The target was Mediator complex subunit 10 from Actinomycetota.

Target sequence: MSTSNEIAQLNQLLSDIKVLMGSLSILDTATLNKDQVSIATALDAINFRVSEINKIVSNLNLRNPTNLMELPINEIWNELSKPNPDTKVLHSLFDDQIDTVRKTALSEILTLSIE

Starting nanobody, numbered sequentially along the chain: QVQLQESGGGSVQAGGSLKLSCAASGRTFDIVLVGWFRQAPGQDREFVATIADGGSTRYADSVKGRFTISRDNAKNTGYLQMNSLKPEDTAVYYCAAAQLDRSRGGVAIAYWGQGTQVTVSS

This is the structural model for those sequences.
Amino acid sequence: MSTSNEIAQLNQLLSDIKVLMGSLSILDTATLNKDQVSIATALDAINFRVSEINKIVSNLNLRNPTNLMELPINEIWNELSKPNPDTKVLHSLFDDQIDTVRKTALSEILTLSIE
Amino acid sequence: QVQLQESGGGSVQAGGSLKLSCAASGRTFDIVLVGWFRQAPGQDREFVATIADGGSTRYADSVKGRFTISRDNAKNTGYLQMNSLKPEDTAVYYCAAAQLDRSRGGVAIAYWGQGTQVTVSS
């Protein structure tokens, strides 16, 4: 994969993370309001974005095994598969790990722009 | 467009200290990561340190405990405090920044300074 393609994948990852965190905020509000339709919609959006993020992270990790991005994918999918996912658990999984992925992606964009 | 200018390089004896500065000018909003890289003669440019807009830092193993990266967002300036310098730290030090370009959906764009020489003599 060319350097420009890797930078594009890293930017897509950053975009997916932004959308994911927005969907978590919507889920928080929907949960407080007990709005079951909005809860279901936000969870579907979160599931989709987690899958897209995992695909990009997995692809990037295969190419750059010395700078692996860690994503607790099994824990995330286990919580999302519950009938009533716990927003506190989702935040504990996403807030640290997804932010770490974001920072690693930004650092990698800097590194690749050298070349 | 962002322009980065490094300063603070120079010559120092082993065990000494230097503080590098990286001044950003131009359209400096949405700078989300500032980093320092270095390149010794005949070597590839290597990562030294980064600091994110939330203050989180990362360091290369070779500089942990000796170097401290910081930023002053009001001055649009990043800093690298280098203590306990070794001859192995001799290199040209480059400042880099990632900026989100909101006109292109928030893609991150990298900018680089021209470099500042750091020489550590034994």

All structures and changes in binding were predicted by a computational model, and none was measured.

The first variant carried Arg58Gln in the binder's CDR2 and ranked far better than the starting design. Arginine had formed a hydrogen bond with target Ser107, whereas glutamine bonded to target Thr104. The shorter, neutral amide probably suited this polar stretch of helix better, even though binder Ala98 lost its packing against target Leu110. This variant became the reference, on which further swaps were made and judged.

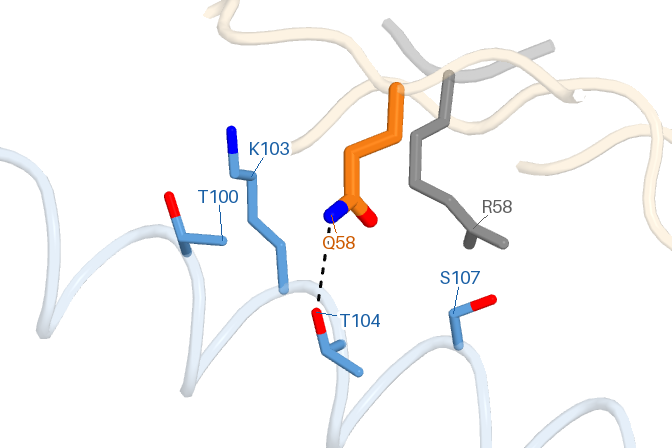
Arg58Gln is shown with the old side chain in gray, the new one in orange, and target Thr100, Lys103, Thr104 and Ser107 in blue. Throughout, dashed lines are the polar contacts of just the one model drawn; the description keeps to bonds found in a majority of the models.

Gln58Asn/Ala98Leu, spanning CDR2 and CDR3, ranked worse than the reference. Asparagine, shorter than glutamine by a methylene, lost the hydrogen bond to target Thr104. Leu98 packed against target Leu106, Ile109 and Leu110, where alanine had only grazed the leucines, while binder Leu33 lost contact with target Ser107. The added hydrophobic packing apparently did not repay the losses, although the effects of the two swaps could not be separated.

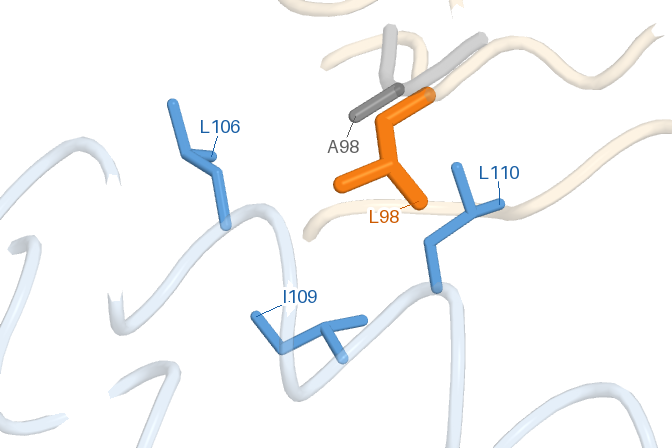
Ala98Leu is shown beside target Leu106, Ile109 and Leu110.

The CDR2 pair Asp53Pro/Ser56Asp was computed to be strongly unfavorable. In the reference, Asp53 formed a salt bridge with target Arg102, and Ser56 hydrogen-bonded to target Asp99 and Lys103. The variant could not be placed reliably on the target, so its contacts were unknown. Plausibly, proline removed the charge pair and constrained the loop, while the new aspartate was repelled by target Asp99.

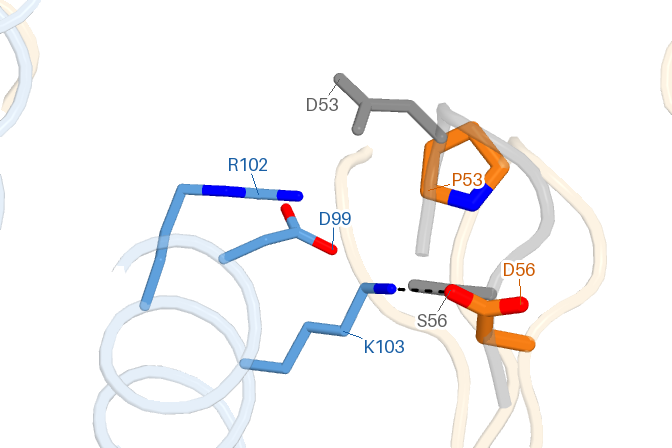
Asp53Pro/Ser56Asp is shown with target Asp99, Arg102 and Lys103.

Leu33Phe, in CDR1, ranked far worse. Leucine had rested against target Leu106, Ser107 and Leu110, and with phenylalanine no dependable binding arrangement emerged. Both side chains are hydrophobic, so the likely difficulty was the size and rigid shape of the aromatic ring.

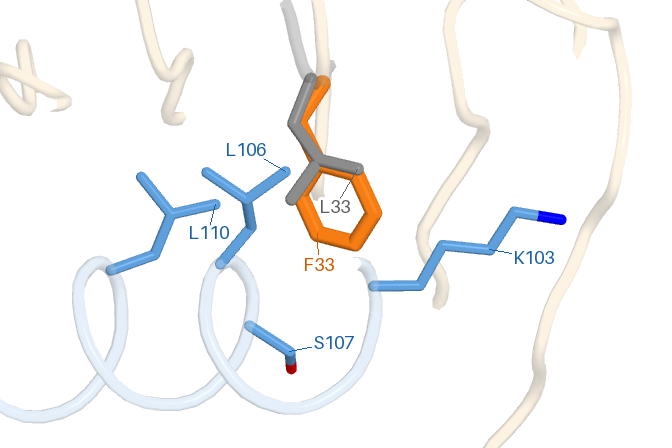
Leu33Phe is shown among target Lys103, Leu106, Ser107 and Leu110.

Leu33Thr/Ala108Ser, in CDR1 and CDR3, was computed to be highly unfavorable. Threonine put a smaller, polar group where leucine had met target Leu106 and Leu110. Serine added a hydroxyl to a residue whose backbone had hydrogen-bonded to target Asn11. Either change might have disturbed the interface, but the predicted complex was too uncertain to show how.

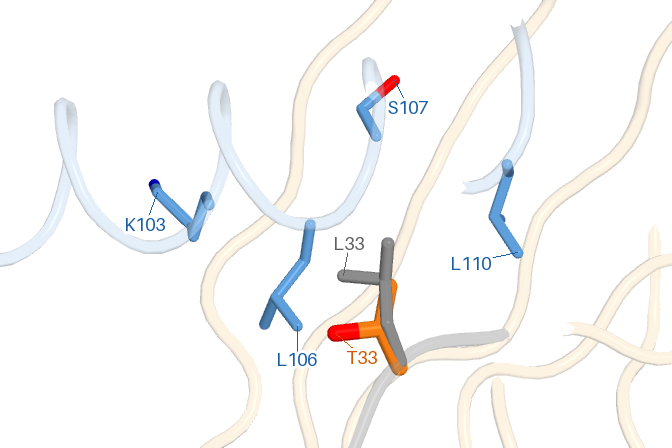
Leu33Thr is overlaid on the reference pose, near target Lys103, Leu106, Ser107 and Leu110.

Leu33Phe/Gln58Arg ranked far worse than the reference. It returned the aromatic ring to the site facing target Leu106 and Leu110 and removed the glutamine that bonded to target Thr104. No reliable complex was predicted. The result agreed with the earlier single swaps, which had favored leucine over phenylalanine and glutamine over arginine.

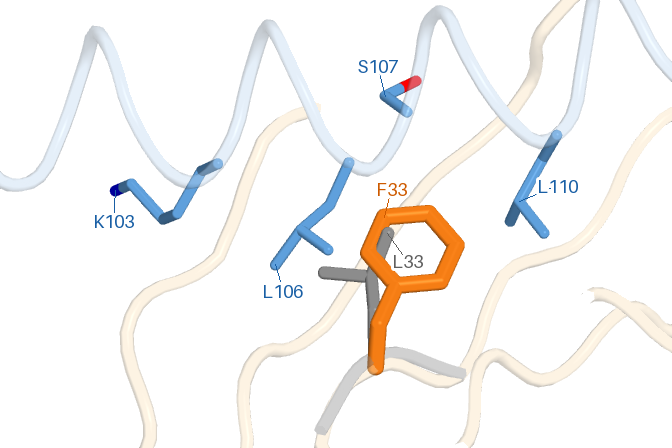
Leu33Phe from this variant is superimposed on the reference pose, with target Lys103, Leu106, Ser107 and Leu110.

The combination Gln58Ile/Ala108Ser was computed to be strongly unfavorable, and its position on the target was unresolved. An isoleucine side chain could not supply glutamine's hydrogen bond to target Thr104, and serine may have unsettled the backbone bond to target Asn11. Because Ala108Ser again came with another swap, its own cost remained unknown.

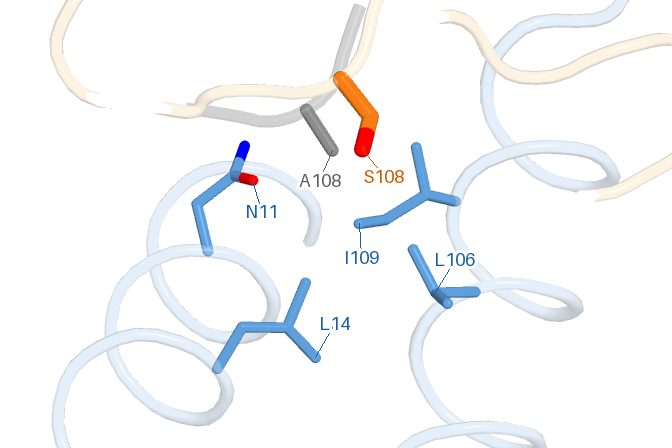
Ala108Ser is shown with target Asn11, Leu14, Leu106 and Ile109.

Ala108Gln, made alone in CDR3, ranked far worse. Alanine had reached target Asn11 through its backbone, which glutamine also possesses, yet the variant gave no trustworthy pose. A backbone hydrogen bond requires a close approach, which may have left little room for a longer side chain.

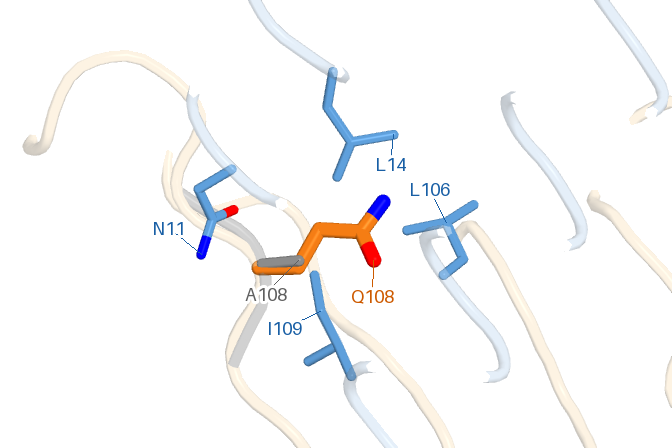
Ala108Gln is laid over the reference pose, beside target Asn11, Leu14, Leu106 and Ile109.

Val32Trp/Ala97Leu, in CDR1 and CDR3, was computed to be very unfavorable. Val32 had packed against target Leu106, while Ala97 had only brushed target Leu110. Both swaps added bulk, so crowding was a reasonable explanation, though no credible complex was available to confirm it.

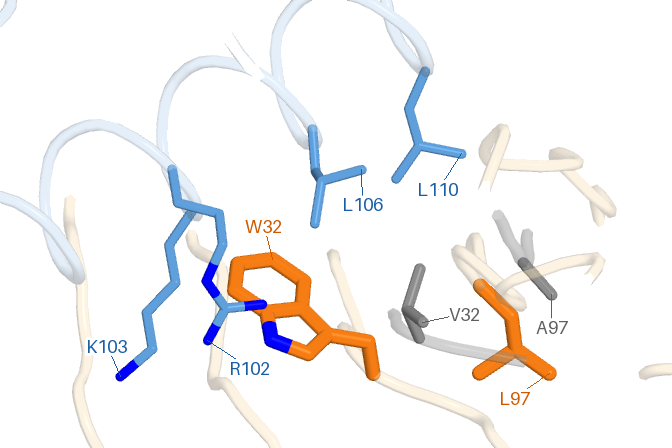
Val32Trp/Ala97Leu is shown with target Arg102, Lys103, Leu106 and Leu110.

Val32Trp by itself ranked far worse and likewise left the binding geometry uncertain. Tryptophan was therefore sufficient for a large predicted loss, while the effect of Ala97Leu stayed open. The indole ring probably did not fit where compact valine had met target Leu106.

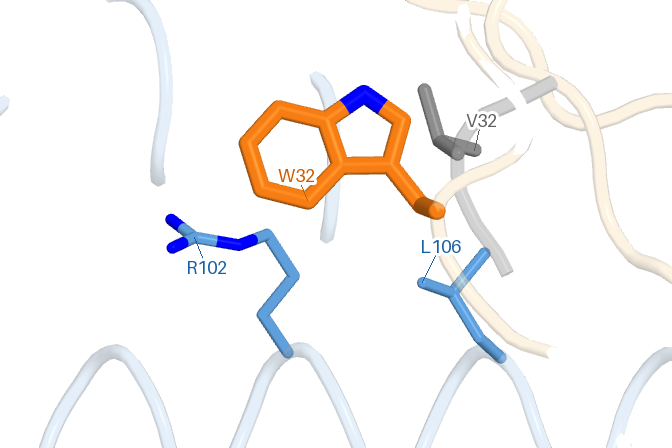
Val32Trp is shown next to target Arg102 and Leu106.

Ala108Leu was computed to be strongly unfavorable. The variant could not be positioned with confidence, so the fate of the backbone bond to target Asn11 was unknown. Polar glutamine and nonpolar leucine had now fared alike at this CDR3 site, which suggested a limit on size more than on polarity.

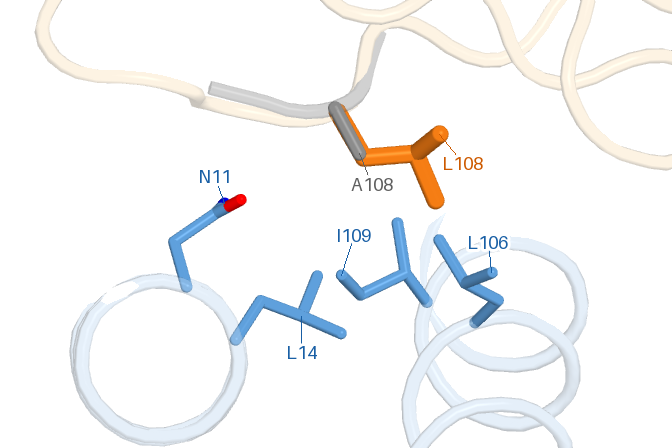
Ala108Leu is overlaid on the reference pose, with target Asn11, Leu14, Leu106 and Ile109.

With Asp53His/Thr57Leu in CDR2, the binder ranked far worse. Histidine removed the negative charge that had paired with target Arg102, and leucine replaced a threonine lying at the edge of contact with target Lys103. Loss of the salt bridge was a plausible cause, as in the Asp53Pro variant, but neither variant isolated that change or yielded a reliable structure.

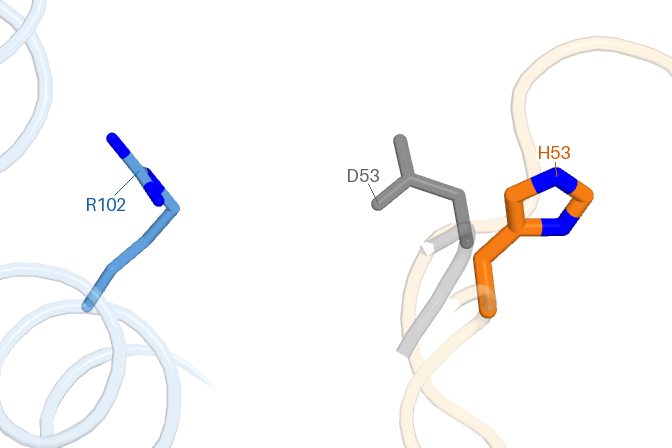
Asp53His is shown opposite target Arg102.

Ala52Gly/Ala98Thr, in CDR2 and CDR3, was computed to be highly unfavorable. Glycine removed the methyl group from a residue that had leaned on target Lys103, and may have loosened the loop. Threonine brought a polar branch close to target Leu106 and Leu110. Without a well-defined complex, the contacts could not explain which mattered.

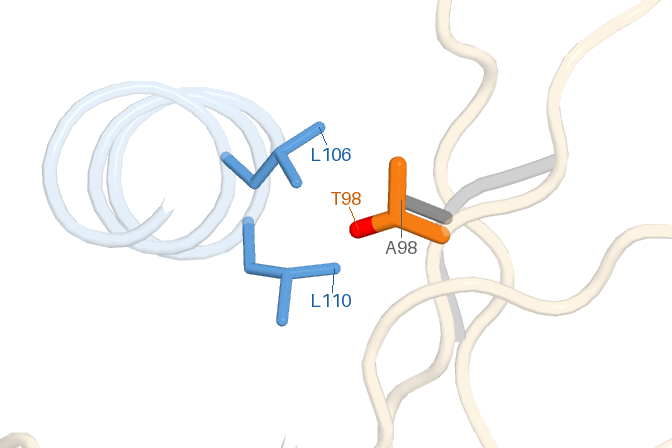
Ala98Thr is shown beside target Leu106 and Leu110.

Ala96Ile, at the base of CDR3, ranked far worse. Alanine had already packed against target Leu110, and the isoleucine variant found no convincing fit. A methyl group apparently filled the available space, so a larger hydrophobic group may only have crowded it.

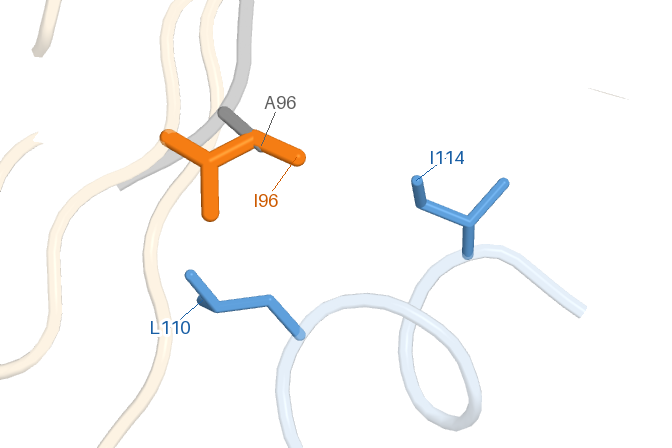
Ala96Ile is shown with target Leu110 and Ile114.

Gln58Trp was computed to be unfavorable. Glutamine's hydrogen bond to target Thr104 gave way to glancing contacts with target Thr100 and Thr104. Together with the arginine, asparagine and isoleucine variants, this suggested that the CDR2 site preferred a neutral polar group with glutamine's reach. The reference still carried only Arg58Gln.

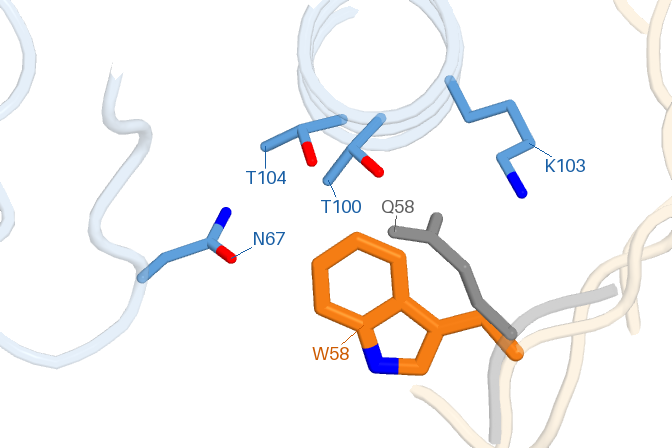
Gln58Trp is shown among target Asn67, Thr100, Lys103 and Thr104.

Leu33Ile/Leu100Trp, in CDR1 and CDR3, ranked better. Isoleucine preserved leucine's contacts with target Leu106, Ser107 and Leu110. Binder Leu100 had made no consistent contact, but tryptophan reached target Leu14 and Lys18, whose nonpolar portions suit a broad ring. Meanwhile, binder Ala52 lost its packing against target Lys103. The new tryptophan contacts were a likely source of the gain, although neither swap was tested alone. Both entered the reference.

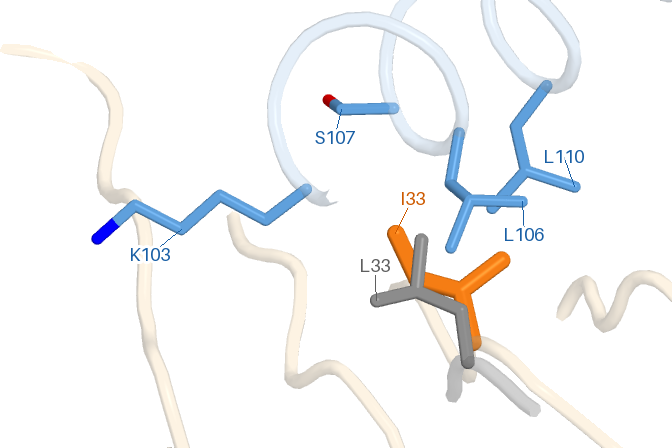
Leu33Ile is shown with target Lys103, Leu106, Ser107 and Leu110.

Ala52Thr/Gly54Arg, in CDR2, was computed to be favorable against this new reference. Thr52 restored packing against target Lys103. Arg54 lay against target Arg102, where glycine had made no stable contact, despite bringing like charges together. Elsewhere, binder Thr57 gained a backbone hydrogen bond to target Lys103, and binder Ala108 gained packing against target Ile109. The closer fit presumably outweighed any repulsion, but the credit belonged to the pair, and both swaps were kept.

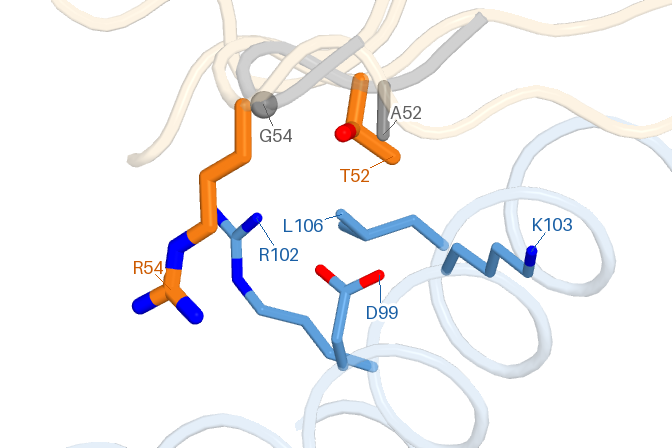
Ala52Thr/Gly54Arg is shown with target Asp99, Arg102, Lys103 and Leu106.

The best design overall was Leu33Ile/Ala52Thr/Gly54Arg/Arg58Gln/Leu100Trp. It ranked far better than the starting nanobody, and its interface was predicted with confidence.

Final sequence: QVQLQESGGGSVQAGGSLKLSCAASGRTFDIVIVGWFRQAPGQDREFVATITDRGSTQYADSVKGRFTISRDNAKNTGYLQMNSLKPEDTAVYYCAAAQWDRSRGGVAIAYWGQGTQVTVSS

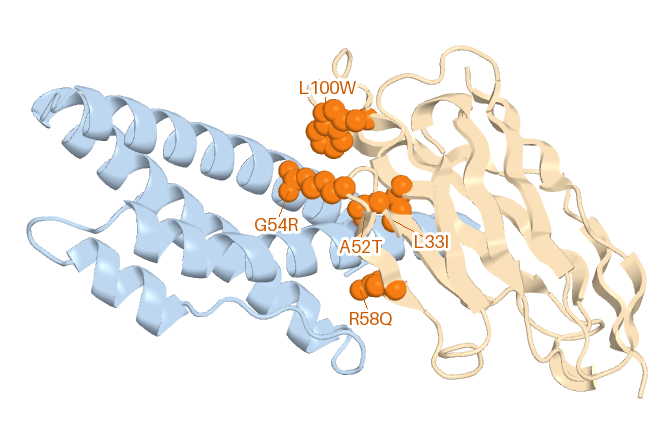
The whole final complex is shown with the target in pale blue, the binder in pale orange, and the side chains that differ from the start as orange spheres.

The predictions favored a binder that covered the target's hydrophobic helical face at Leu106 and Leu110 with compact aliphatic groups: Val32, leucine or isoleucine at 33, and Ala96. Binder framework residues Phe37, Arg45 and Trp112, which were never varied, extended this cover to target Ile114.

Along the polar part of that face, the favored CDR2 offered Gln58 to target Thr104 and Ser107, Thr50 to target Ser107, Ser56 to target Asp99, and acidic Asp53 to target Arg102. Binder Thr52 and Arg54, favored as a pair, added packing against target Lys103 and Arg102. In CDR3, the predictions favored a small Ala108 beside target Asn11 and, in company with Ile33, a large aromatic Trp100 against target Leu14.

The predictions argued against added bulk at binder positions 32, 33, 96 and 108, against replacing Gln58 and, less certainly, against removing the charge of Asp53. Larger side chains were accepted at binder positions 52, 54 and 100, where the residue being replaced had made little or no contact with the target.